# Substitutions in a nanobody against ImpM

The binder covered a surface of ImpM, a type VI secretion system protein from Sphingomonadaceae, where helices meet strands and loops and charged side chains lie beside aromatic ones. All structures and effects on binding described here were computed and are plausible estimates, not measurements.

Target sequence (possibly a single domain): MSGARLFGKLPAHGDFVARGLGAAERDALDAWLSGEMLAARAALGSDFEERYDRAPPWRFAGPDGAGVLVASVDGVGRRFPLYLALAGAGDDTTEQVEDLVYRAFGEGWDVDRLVAEVGTLVPAGESGASASRWWTLGGEGFMPASCEGERPEGLLAKMLSSEVNA

Starting nanobody: QVQLVESGGGLVQAGGSLRLSCAASRSSFYLIAMGWYRQAPGKQRELVADILMFGTTTYADSVKGRFTIARDNAKNTAYLQMNSLKPEDTAVYYCNAEFFGSYYKDLWGQGTQVTVSS

Residues were numbered sequentially along each chain, not by an antibody scheme. Every substitution was in the binder, and each candidate was built on and compared with the best design so far, called the reference.

## The nonpolar contacts of CDR2 and CDR3

The first candidate was F54L+F100I. In CDR2, Phe54 had packed against the target's Ser72, Val73 and Phe105, while Phe100 in CDR3 had covered the target's Ala55, Pro56, Pro57 and Tyr102. Predicted binding was weaker. No reliable pose emerged, and the effects of the two lost rings could not be separated.

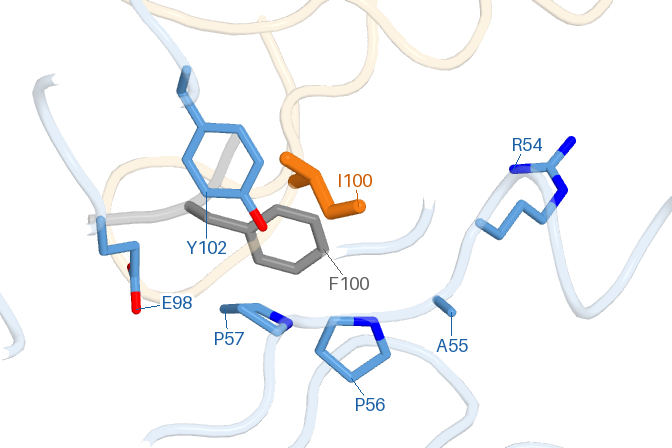
F100I beside the target's Ala55, Pro56, Pro57 and Tyr102, with the old side chain gray, the new one orange and target residues blue. In every panel, a dashed line is a polar contact in that particular model; the discussion ignores those that don't recur across predictions.

F54Q put a polar amide in place of the ring lying on the target's Ser72, Val73 and Phe105. This candidate was a far poorer predicted binder and could not be docked with confidence. Glutamine probably suited this largely nonpolar patch badly.

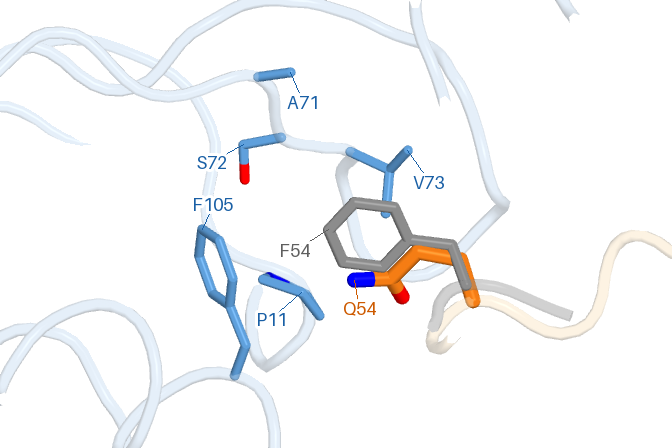
F54Q laid onto the earlier design's pose, near the target's Ser72, Val73 and Phe105.

F54L+F100T again replaced the rings facing the target's Val73 and Pro56 regions, now with a small polar residue at 100. Predicted binding weakened. Leu54 kept the same partners as phenylalanine, Thr100 reached only the target's Tyr102, and the binder's Tyr30 left the target's Gly106.

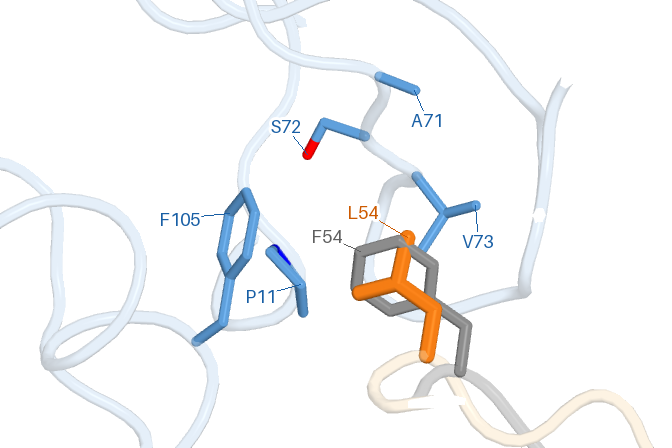
F54L with the target's Ser72, Val73 and Phe105.

F100T alone removed the ring from the target's Ala55, Pro56, Pro57 and Tyr102. The result was a better predicted binder, which became the reference. Threonine touched only Tyr102, but hydrogen bonds appeared from the binder's Thr56 to the target's Arg79, and from the binder's Ser102 to the target's Arg59 and Glu98, the latter through the serine's backbone. The smaller residue may have let the loops settle closer. The comparison also identified Leu54 as the liability in the preceding candidate.

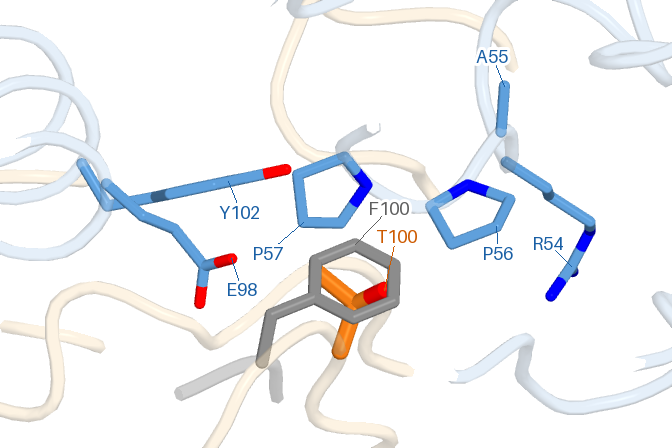
F100T with the target's Ala55, Pro56, Pro57 and Tyr102.

## The helical face and its flanks

In F29Y+T56S, the CDR1 residue Phe29 had rested on the target's Tyr102, Arg103 and Glu107, and Thr56 in CDR2 had hydrogen-bonded to the target's Asp53 and Arg79. Predicted binding was stronger, and both substitutions were carried forward. Tyr29 retained the ring's contacts, added the target's Gly106 and formed a hydrogen bond to Glu107, while Ser56 preserved threonine's bonds. The new hydroxyl was a plausible cause, although neither substitution was tested alone.

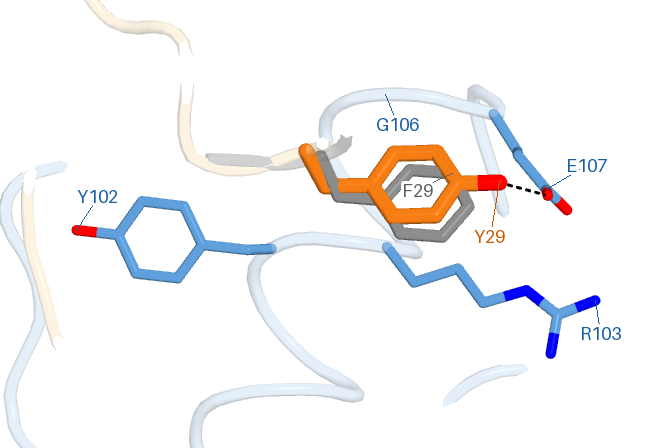
F29Y with the target's Tyr102, Arg103, Gly106 and Glu107.

F54L+Y104G altered Phe54, which now also touched the target's Pro11, and CDR3's Tyr104, which lay on the target's Gly139 and Glu140 and hydrogen-bonded to the latter. Predicted binding became much weaker. Leu54 held only Val73 and Phe105, Gly104 made no lasting contact, and the pose shifted, pulling the binder's Tyr29 from most of its partners. Both lost rings may have contributed.

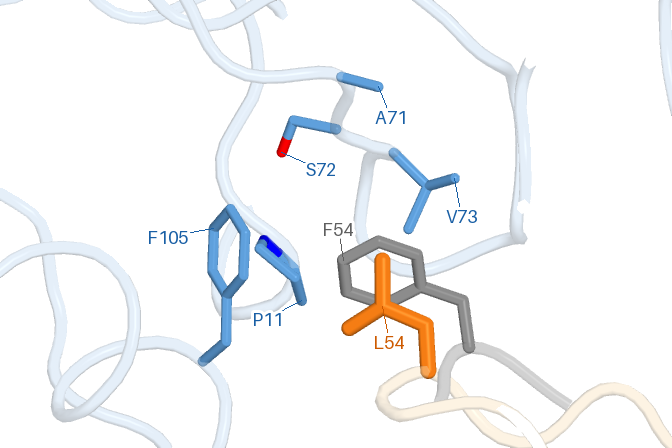
F54L with the target's Pro11, Ser72, Val73 and Phe105.

I32Y enlarged a CDR1 residue that had only grazed the target's Arg54. It gave a far poorer predicted binder. Tyr32 hydrogen-bonded to the backbone of the target's Ala55 and packed on its Tyr102, but the binder's Tyr29 lost the target's Tyr102, Arg103 and Glu107. The added bulk apparently displaced more valuable contacts than it created.

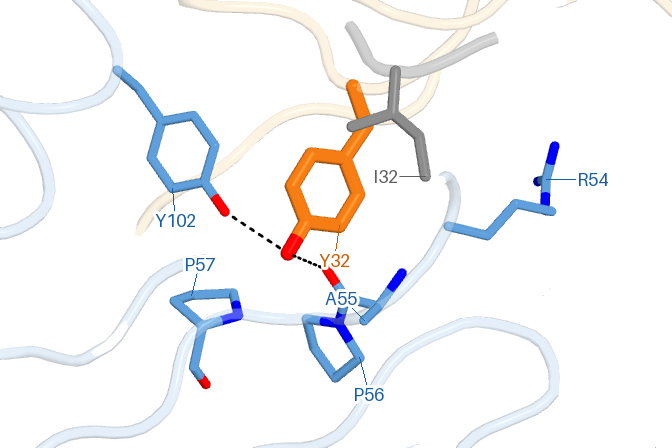
I32Y with the target's Arg54, Ala55 and Tyr102.

S102T added a methyl group to the CDR3 serine that hydrogen-bonded to the target's Arg59 and Glu98 and lay against its Glu95. Predicted binding was essentially unchanged, and serine was retained. Thr102 exchanged those contacts for packing on the target's Leu137, suggesting that the serine's bonds were replaceable.

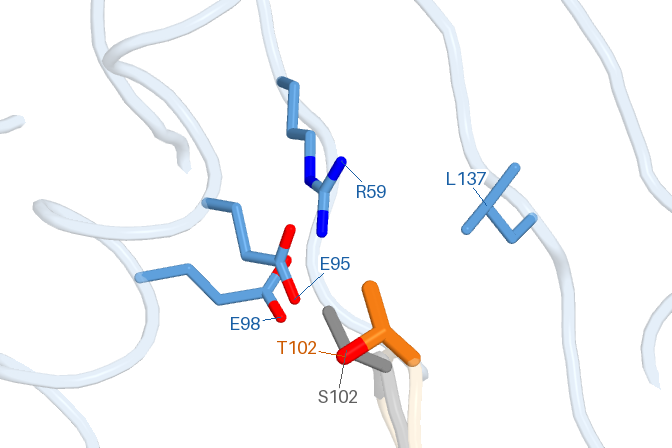
S102T with the target's Arg59, Glu95, Glu98 and Leu137.

M53A shortened the CDR2 side chain lying against the target's Tyr102 and Phe105. The predicted binding fell sharply. Alanine made no persistent contact and the binder shifted: its Tyr30 and Phe54 found new partners, while its Tyr29 lost most of its own. Methionine's long, flexible side chain probably helped fix the binder against these aromatic rings.

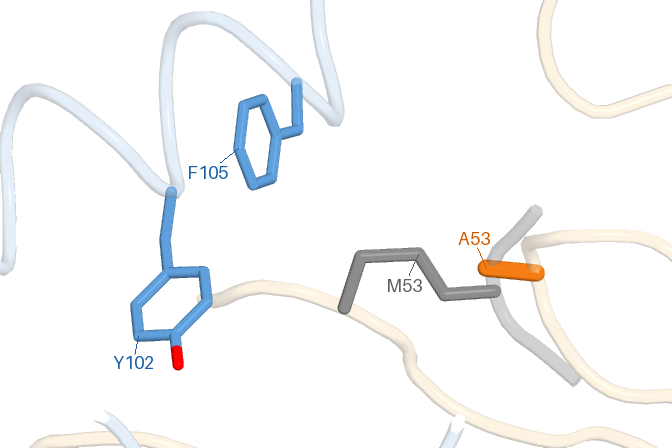
M53A with the target's Tyr102 and Phe105.

I32D+S102E placed acids where Ile32 had brushed the target's Arg54 and Ser102 had engaged the target's Arg59, Glu95 and Glu98. This was a much poorer predicted binder, with no dependable pose. Repulsion between the new Glu102 and the target's glutamates was conceivable, but Asp32 could equally have been responsible.

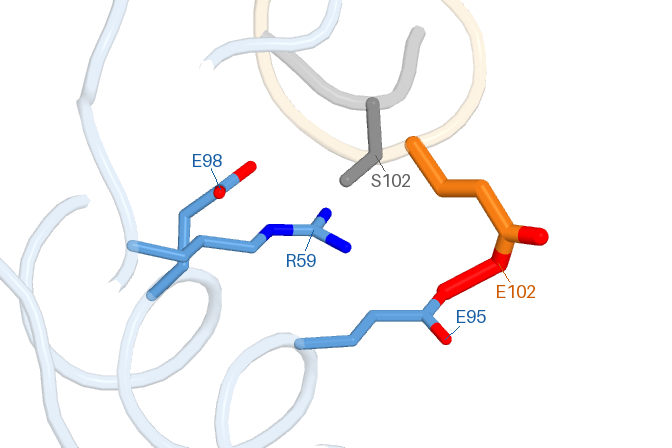
S102E with the target's Arg59, Glu95 and Glu98.

Y30F+G101H involved CDR1's Tyr30, which hydrogen-bonded to the target's Glu98 and Asp99 and packed on these and on its Tyr102. Gly101 in CDR3 had scarcely met the target's Pro57 and Glu98. Predicted binding was far weaker. In a shifted pose, Phe30 lay on the target's Tyr102, Arg103 and Gly106, His101 bonded to Asp99, and the binder's Tyr29 was largely dislodged. The missing hydroxyl, the bulk of histidine or both could have moved the binder.

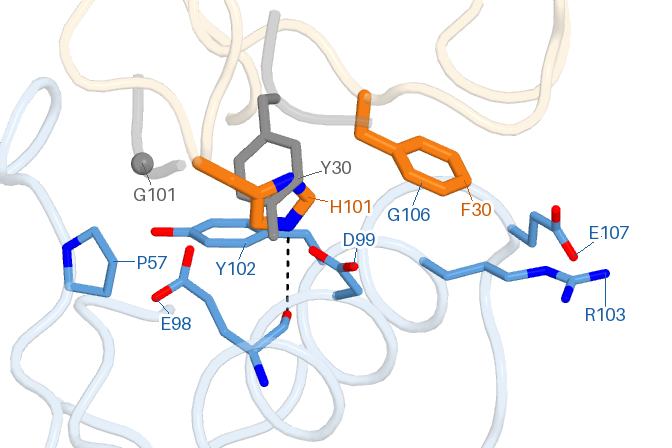
Y30F+G101H with the target's Pro57, Glu98, Asp99, Tyr102, Arg103, Gly106 and Glu107.

## Contacts around the target's Tyr102 and Arg54

F54L+T100S reduced both the ring on the target's Pro11, Ser72, Val73 and Phe105 and the threonine on its Tyr102. A far poorer predicted binder resulted, and its placement was uncertain. This agreed with the earlier cost of leucine, leaving serine's own effect unknown.

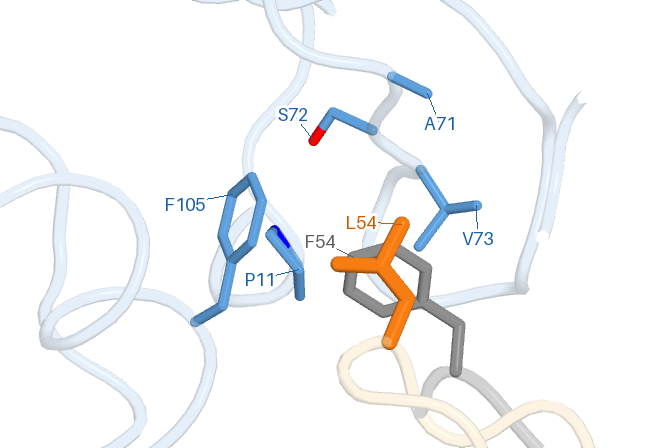
F54L with the target's Pro11, Ser72, Val73 and Phe105.

A33W introduced a large ring at a CDR1 position in marginal contact with the target's Arg54. Predicted binding weakened greatly. Tryptophan made no more contact than alanine had, yet the pose changed, and the binder's Tyr30 took over the target's Arg103 and Glu107 from its Tyr29. There was probably too little room for the ring in the original arrangement.

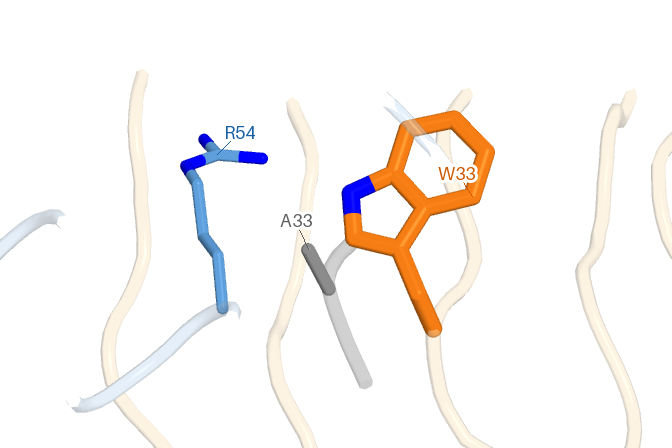
A33W with the target's Arg54.

Y29S+A33T changed the tyrosine spanning the target's Tyr102, Arg103, Gly106 and Glu107, together with the alanine skirting its Arg54. The candidate was a much poorer predicted binder. Ser29 only grazed the target's Asp99, and Thr33 remained marginal. The binder's Glu98 lost its salt bridge to Arg54 and approached the like-charged target Glu140. Removal of the ring was a likely cause, though Thr33 could not be excluded.

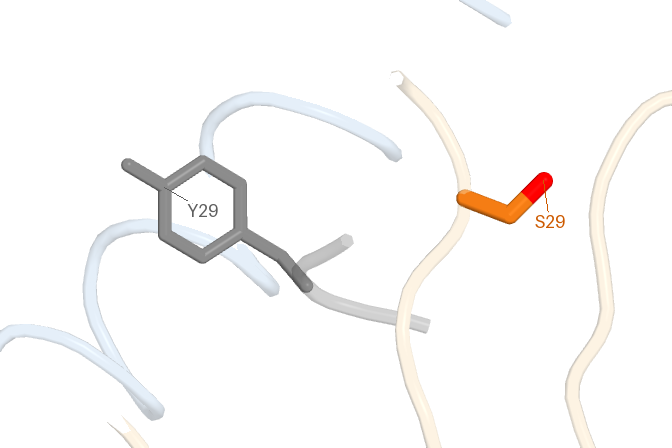
Y29S with the old binder laid onto the new pose and no target residue close enough to be drawn.

## The acidic surface and the CDR2 contacts

Y103E replaced a CDR3 tyrosine that had lightly touched the target's Glu95 and Asp99. Predicted binding strengthened, making this the new reference. Glu103 had no consistent partner; the binder's Tyr104 gained a hydrogen bond to the backbone of the target's Glu140, while the binder's Ser102 lost its bond to the target's Arg59. A small adjustment of the loop was possible, but the contacts did not clearly explain the gain.

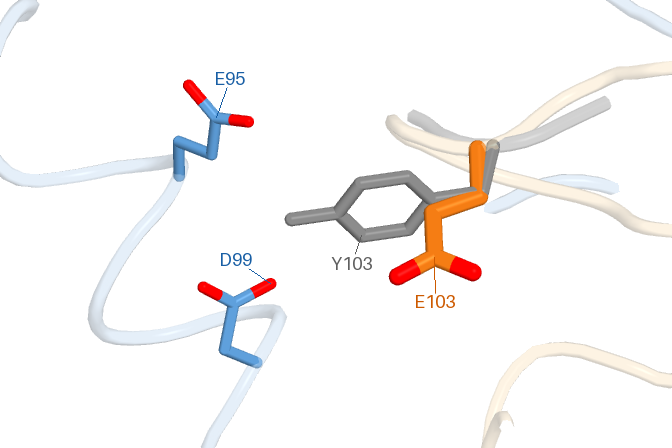
Y103E with the target's Glu95 and Asp99.

Y30L+D50V removed the tyrosine bonded to the target's Glu98 and Asp99 and the CDR2 aspartate that formed a salt bridge with its Arg54. Predicted binding was much weaker, and no trustworthy pose was obtained. Neither aliphatic side chain could reproduce those polar interactions, and either loss may have mattered.

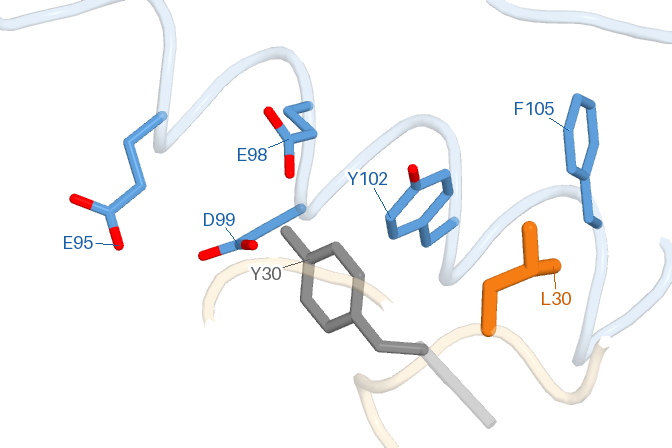
Y30L with the target's Glu95, Glu98, Asp99, Tyr102 and Phe105.

F54Y added a hydroxyl to the ring packed on the target's Pro11, Ser72, Val73 and Phe105. It yielded a far poorer predicted binder. Tyr54 lost Ser72 but kept the other partners, a small change for so large an effect. Together with the leucine and glutamine results, this suggested a site sensitive to both shape and polarity.

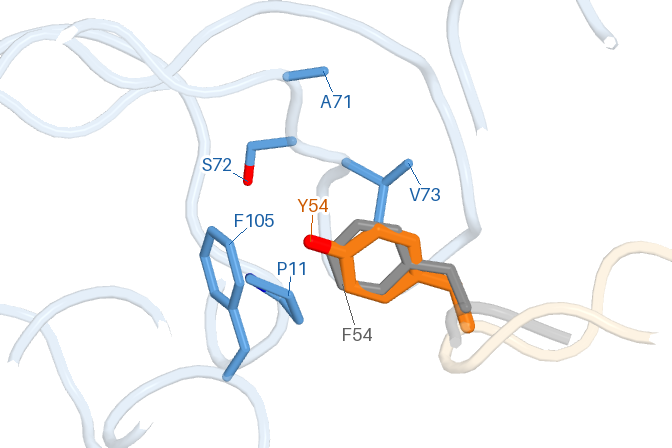
F54Y with the target's Pro11, Ser72, Val73 and Phe105.

## The interface as a whole

The best design carried F29Y+T56S+F100T+Y103E. Its predicted binding was far stronger than that of the starting nanobody, and its interface was modelled with confidence.

Final nanobody: QVQLVESGGGLVQAGGSLRLSCAASRSSYYLIAMGWYRQAPGKQRELVADILMFGSTTYADSVKGRFTIARDNAKNTAYLQMNSLKPEDTAVYYCNAEFTGSEYKDLWGQGTQVTVSS

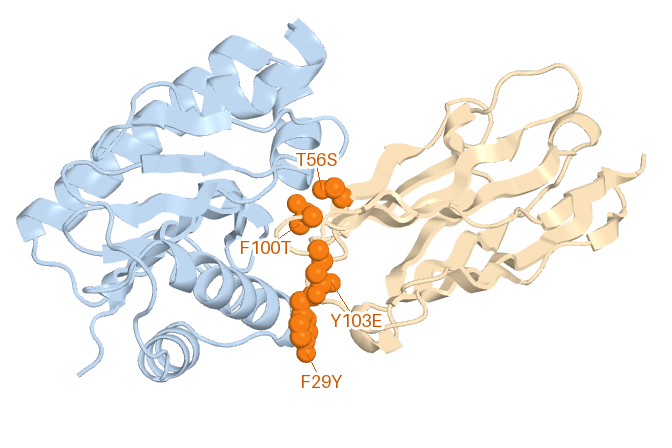
The final complex, with the target pale blue, the binder pale orange and side chains that differ from the start as orange spheres.

The predictions most clearly favored phenylalanine at binder position 54, against the target's Pro11, Ser72, Val73 and Phe105, and a long nonpolar methionine at 53, against the target's Tyr102. They also favored tyrosines at 29 and 30, which combined packing along the helix with hydrogen bonds to the target's Glu107 and to its Glu98 and Asp99, respectively. The binder's Asp50 and Glu98 paired with the target's Arg54, and its Tyr104 held the target's Gly139 and Glu140. The individual importance of these tyrosines and acids was not isolated.

Small hydroxyl-bearing residues suited binder positions 56, 100 and 102, and glutamate was preferred to tyrosine at 103. The predictions argued against leucine, glutamine or tyrosine at 54, alanine at 53, and large rings at 32, 33 or 100. New contacts were generally a poor exchange when they came with Tyr29 moving out of its place on the target's helix.